# Mutating a minibinder against a DUF4351 domain-containing protein

The site on this DUF4351 domain-containing protein, from Oscillatoria sp. FACHB-1406, posed a problem of mixed chemistry. Its helices interspersed leucines, isoleucines and valines with glutamines and charges of both signs, so a binder had to cover nonpolar surface without stranding polar groups away from water. All structures and binding effects described here were computed, not measured.

Target sequence: MFESALLEVVETVETETEQSEVEKRLQEGQRKQRQEDILRILEVRFNEVPRQLRERIGAIEDLEVLGTLLIQAVTAQSLDVFESIFYN

Starting binder, 67 residues: MDDDDDDDDEIFKDLKERTDGIIDDFIDDIKENGDNDDDLEEIAEQLSDEIDEAWSEAEDAFEENSS

Predicted complex (target, then binder):
């Protein structure tokens, strides 16, 4: 009985540590996926993605910002309009 | 020993495949409808919702594996 409780505590600690690391991997994967998606959409719509724009998008870590940029990549009237988001 | 890492890697791979497929379908739609702003905005919101749902399901699957 005592060993089961101690084992449960150890497993909980290990699980929380692995969850935190997996959460970081999930967020990194989602970030990279959204960045790639944005770039693919821009390339399809405008036939080009300037290197500086690609680097700026690749530096964004905030998933909400990337989600907004994904929508803007679809809806922006031009590449210049899309880039103007970064000057705000 | 290996089950936890393999399960997590499979969740990441499945999520990647789902979102890549969603984007591929969406890219095809853009190529067909690239000049229609109203359709593109609706498609963009649907795309965002589908990607968010895929990530939410991946988070749920991860919690099930951890429990």
């Amino acid at each position: 009985m005592f060993e089961s409780a101690l084992l449960e505590v150890v497993e909980t600690v290990e699980t929380e540590t692995e969850q935190s690391e997996v959460e970081k991997r999930l967020q990194e994967g989602q970030r990279k996926q959204r960045q790639e998606d944005i770039l693919r959409i821009l390339e399809v719509r405008f036939n080009e993605v300037p290197r500086q724009l690609r680097e700026r998008i690749g530096a964004i870590e905030d998933l909400e910002v990337l989600g907004t940029l994904l929508i803007q990549a679809v809806t922006a009237q031009s590449l210049d309009v899309f880039e103007s988001i970064f000057y705000n | 020993m290996d089950d936890d890492d393999d399960d997590d890697d499979e969740i990441f791979k499945d999520l990647k495949e789902r979102t890549d497929g969603i984007i591929d379908d969406f890219i095809d739609d853009i190529k067909e409808n690239g000049d229609n702003d109203d359709d593109l905005e609706e498609i963009a919101e649907q795309l965002s919702d589908e990607i968010d749902e895929a990530w939410s399901e991946a988070e749920d699957a991860f919690e099930e594996n951890s429990s």

Each round mutated the binder of the baseline, meaning the best design up to that point.

## Round 1: D8->K and I23->V

Both positions lay in the binder's first helix. The starting design had no reliable placement on the target, so neither had assignable contacts. The variant's predicted grip was about as tight as before. It also lacked a dependable pose, and the baseline stayed unchanged.

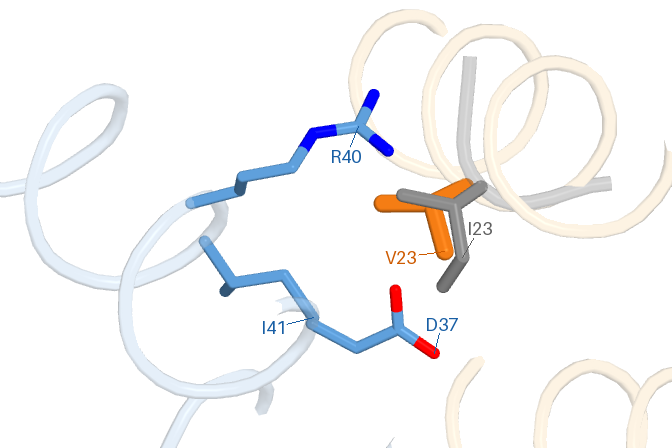
I23->V near target D37, R40 and I41, with the old side chain gray, the new one orange and target residues blue. In every panel, a dashed line is a polar contact in that particular model; the discussion ignores those that don't recur across predictions.

## Round 2: G34->P and S66->L

G34 lay in the binder's loop and S66 at the end of its second helix, both without defined contacts. In this binder, the pair boosted predicted binding and was kept. L66 rested against target Q19, while P34 made no consistent contact. Leucine may have added buried surface and proline may have stiffened the loop, but their contributions could not be separated.

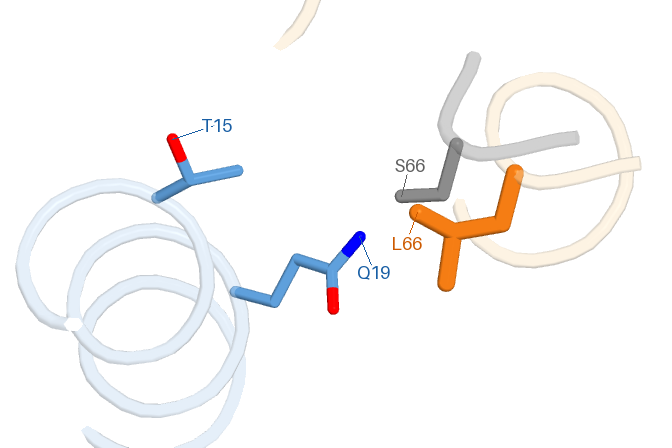
S66->L with target T15 and Q19.

## Round 3: F12->Q and D24->E

In the first helix, F12 had lain against target R25 and L26, and D24 had formed a salt bridge with target R40. Predicted engagement of the target waned, and the pair was dropped. The variant could not be placed reliably. Because glutamate preserved the charge at 24, replacing the nonpolar ring with an amide seemed the likelier cause.

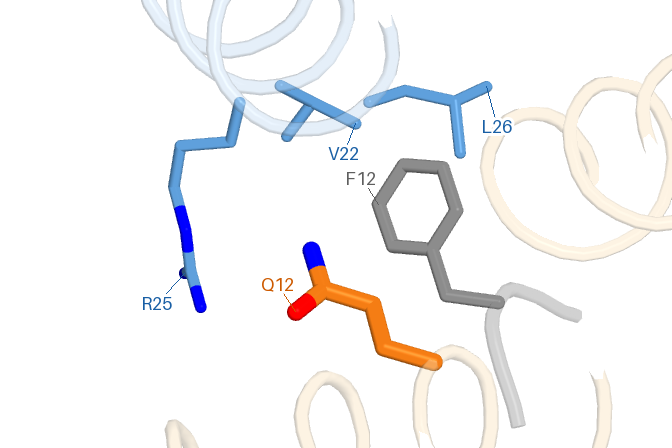
F12->Q with target V22, R25 and L26.

## Round 4: D8->I and A44->G

D8 had grazed target V22, and A44, in the second helix, had nestled against target I71 and V74. With these mutations, the model suggested, the binder might well bind less avidly, so neither was retained. The pose became uncertain. Glycine removed a packing methyl group and tends to destabilize helices, either of which could have contributed.

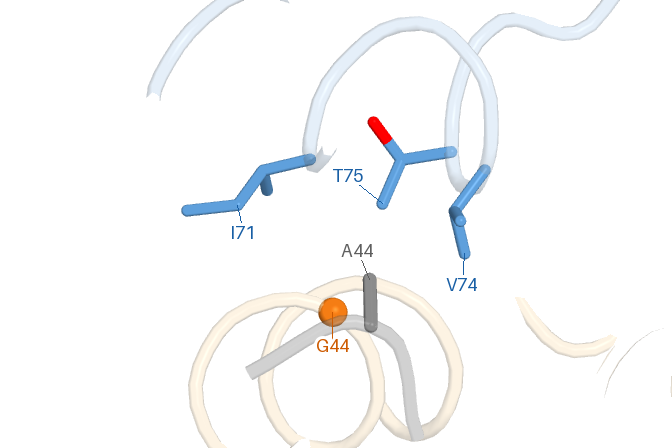
A44->G with target I71, V74 and T75.

## Round 5: F12->L and S48->G

F12 had covered target R25 and L26, while S48 in the second helix had only brushed target L70. Applied to the baseline, the pair disfavored predicted binding and was discarded. No dependable pose emerged. Leucine may have been a poor substitute for a flat ring, or glycine may have loosened the helix.

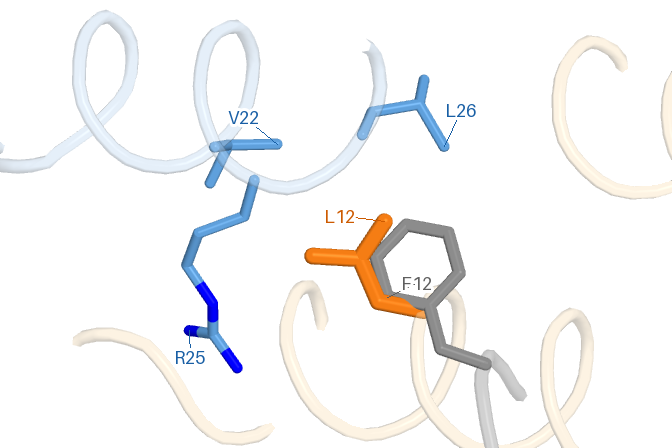
F12->L with target V22, R25 and L26.

## Round 6: D8->E and D20->S

D8 had marginal contact with target V22. D20, also in the first helix, had hydrogen-bonded to target Q33 while sitting near the like charges of target E36 and D37. Modelled binding probably deteriorated, and the baseline stood. The variant's placement was unresolved. Serine should have relieved repulsion, but perhaps could not maintain the hydrogen bond.

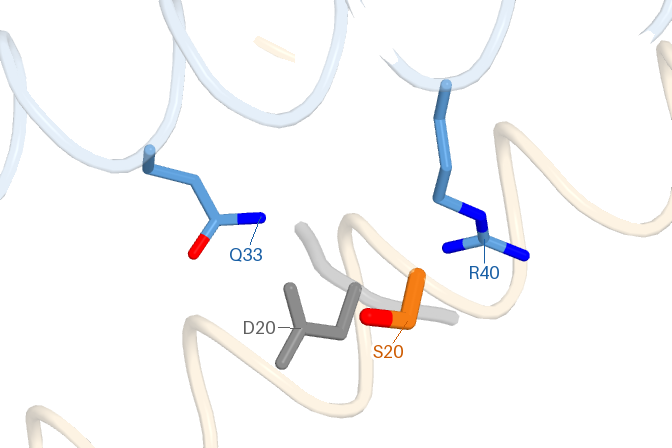
D20->S with target Q33 and R40.

## Round 7: W55->F and F62->L

In the second helix, W55 had lain across target L26, G29, Q30 and Q33, and F62 against target V22. The variant's predicted grip was tighter, and it became the baseline. Both smaller residues kept those partners. Binder L66 additionally reached target E18, and binder D20 was no longer close to target E36 and D37. Reduced bulk may have let the helices settle more comfortably.

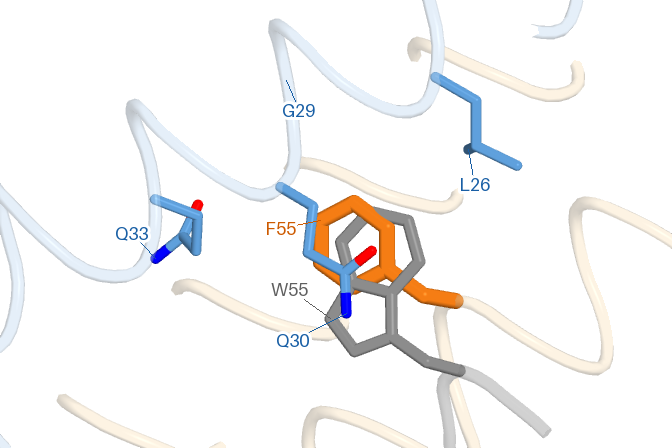
W55->F with target L26, G29, Q30 and Q33.

## Round 8: I23->L and I27->L

One turn apart in the first helix, I23 had contacted target D37, and I27 target R40 and V44. The two leucines boosted computed binding and were carried forward. L23 now spanned target D37, R40 and I41, and L27 added target I41 to its partners. Leucine branches farther from the backbone than isoleucine, which plausibly brought both side chains onto this hydrophobic residue.

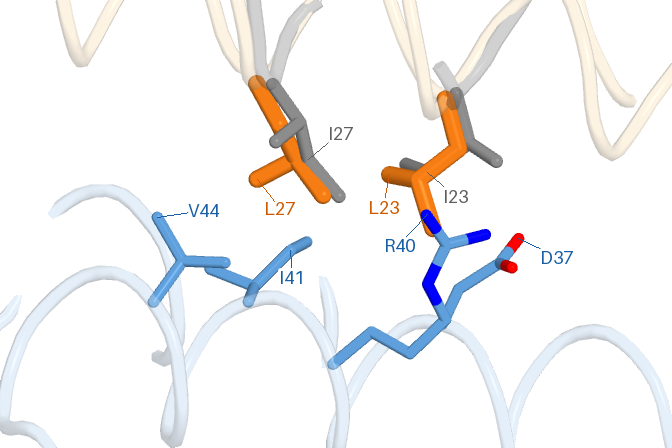
I23->L and I27->L with target D37, R40, I41 and V44.

## Round 9: K16->M and S48->D

K16 in the first helix had made a hydrogen bond to target Q33 and a salt bridge with target E36. S48 had skimmed target L70 and I71. Predicted engagement waned sharply, and the pair was rejected.

M16 held no stable contact. D48 paired with target R34 and pressed against target L70, while binder D20 gained a salt bridge to target R40 and binder D52 a hydrogen bond to target Q30. These additions apparently could not offset losing the lysine's interactions, placing a charge against a leucine, or both.

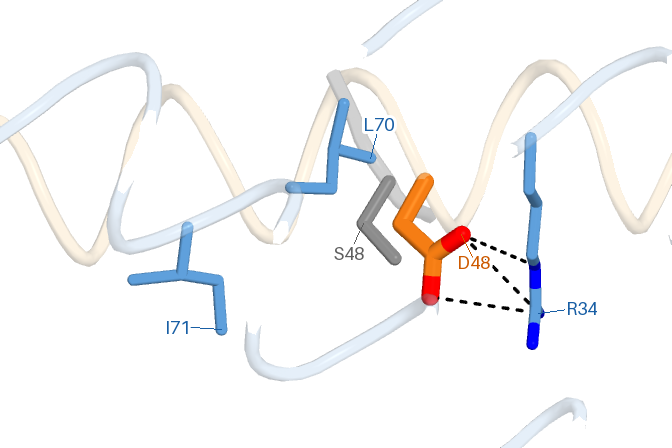
S48->D with target R34, L70 and I71.

## Round 10: D8->I and I51->L

D8 had made only glancing contact with target V22, as had I51, in the second helix, with target D37. The prediction was that this binder might well bind more avidly, and both mutations were adopted.

I8 and binder F12 now packed against target V22, and L51 met target Q33, which binder T19 released. A nonpolar residue plausibly suited the valine better than aspartate had. The result also cast suspicion on A44->G in round 4, although the baselines differed.

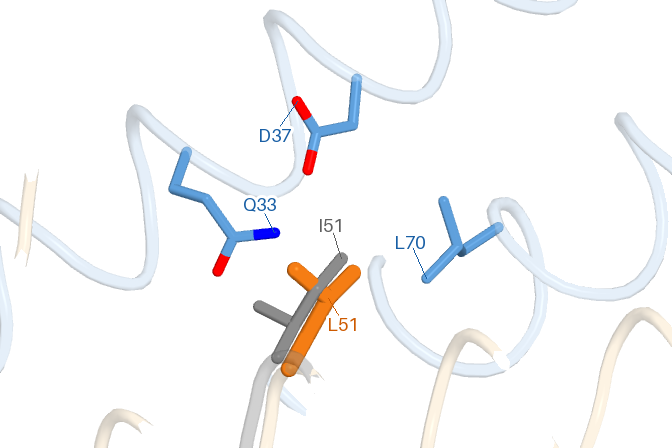
I51->L with target Q33, D37 and L70.

## Round 11: L40->N and S48->P

In the second helix, L40 had rested on target T75, and S48 had lightly touched target L70 and I71. Applied to the baseline, the pair strongly disfavored modelled binding and was dropped. N40 and P48 merely grazed target V74 and L70, respectively, though binder T19 regained packing on target Q33. Lost hydrophobic contact and a proline-distorted helix were both plausible causes.

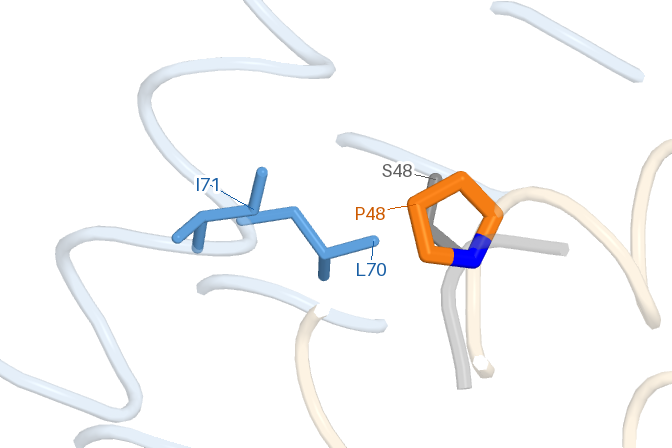
S48->P with target L70 and I71.

## Round 12: L40->M and F55->L

L40 had contacted target T75, and F55 had covered target L26, G29, Q30 and Q33. Computed binding probably deteriorated, and by a wide margin, so the baseline held.

M40 shifted to target V74. L55 retained only target Q30, through packing and a backbone hydrogen bond, and several first-helix contacts rearranged. Since tryptophan and phenylalanine had both spanned this patch, it likely needed a broad aromatic face, which target G29, lacking a side chain, left room for.

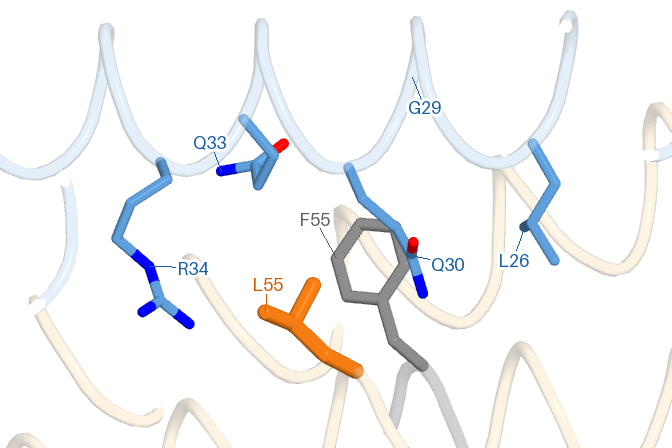
F55->L with target L26, G29, Q30, Q33 and R34.

## Round 13: A44->W and D52->R

A44 had fitted against target I71 and V74, and D52, two turns along, had formed a salt bridge with target R34. The variant's predicted grip was far looser, and it was discarded. No credible pose remained. Tryptophan may have overfilled a space suited to a methyl group, and arginine would have faced a like charge.

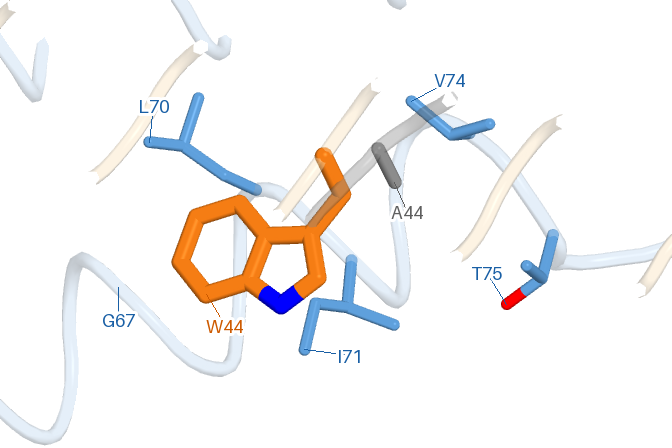
A44->W with target G67, L70, I71, V74 and T75.

## Round 14: T19->A and F26->A

In the first helix, T19 had scarcely reached target Q33, whereas F26 had packed against target I41 and V74. In this binder, the two alanines boosted predicted binding and were kept.

A19 settled against target Q33, which gained hydrogen bonds from binder K16 and D20. A26 had no lasting contact, binder L27, L40 and L51 each lost one, and D20 again neared target D37. The contacts did not fully explain the gain, though smaller side chains may have allowed a closer approach to the glutamine.

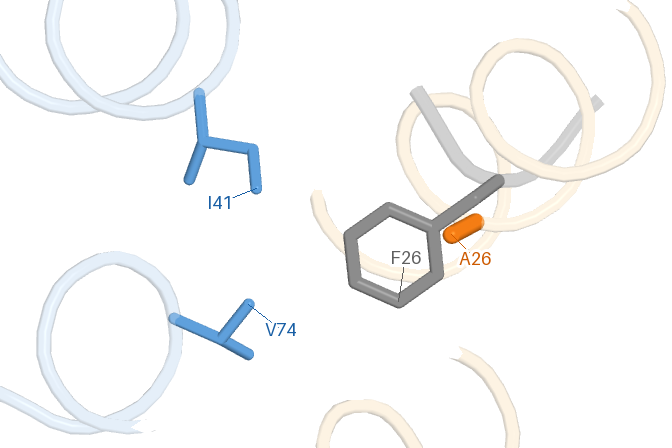
F26->A with target I41 and V74.

## Round 15: F12->V and L27->G

F12 had covered target V22, R25 and L26, and L27 had lain against target I41 and V44. Modelled engagement waned steeply, and neither mutation was kept. The variant had no trustworthy placement. Shrinking both residues probably stripped hydrophobic support from opposite ends of the first helix.

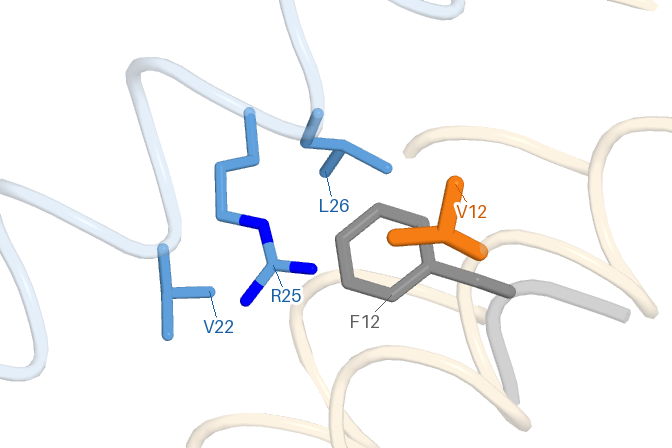
F12->V with target V22, R25 and L26.

## Round 16: F12->Q and D20->Q

F12 had packed against target V22, R25 and L26, and D20 had hydrogen-bonded to target Q33 near target D37. With both glutamines, the binder was predicted to bind much less avidly, and the baseline remained.

Neither glutamine held a steady contact. The salt bridge from binder D9 to target R25 and the hydrogen bond from binder K16 to target Q33 also disappeared, suggesting that this stretch of helix had lost its anchoring.

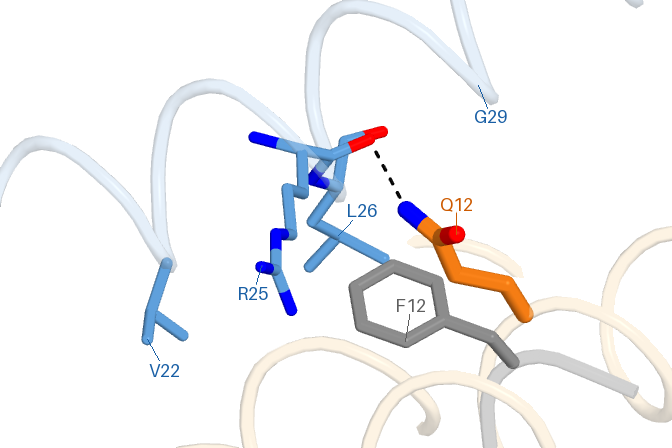
F12->Q with target V22, R25, L26 and G29.

## The final design

The round 14 design was best overall, with a confidently modelled interface and far better predicted binding than the start. It carried D8->I, T19->A, I23->L, F26->A, I27->L, G34->P, I51->L, W55->F, F62->L and S66->L.

Final sequence: MDDDDDDIDEIFKDLKERADGILDDALDDIKENPDNDDDLEEIAEQLSDELDEAFSEAEDALEENLS

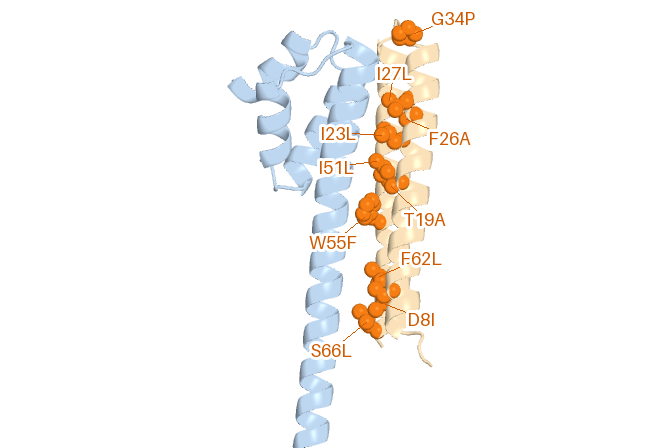
The whole final complex, with the target pale blue, the binder pale orange and side chains differing from the start as orange spheres.

## What the predictions favored

Because mutations came in pairs, single-position preferences remained inferences. The predictions favored phenylalanine at binder positions 12 and 55, flanking target L26. Aliphatic side chains suited binder positions 8, 62 and 66 around target V22, and 23 and 27 over target I41. Binder L40, I43, A44 and L47 covered the patch formed by target L70, I71 and V74, with small residues preferred at binder positions 19, 26 and 44.

Polar contacts complemented this packing. Binder D9, D24 and D52 paired with target R25, R40 and R34, respectively, and binder K16 with target E36, while K16 and D20 both hydrogen-bonded to target Q33.

The predictions disfavored variants that removed the ring at binder position 12 or 55, replaced K16, D20 or S48, added bulk at 44 alongside a charge reversal at 52, or put glycine or proline within the contacting helices.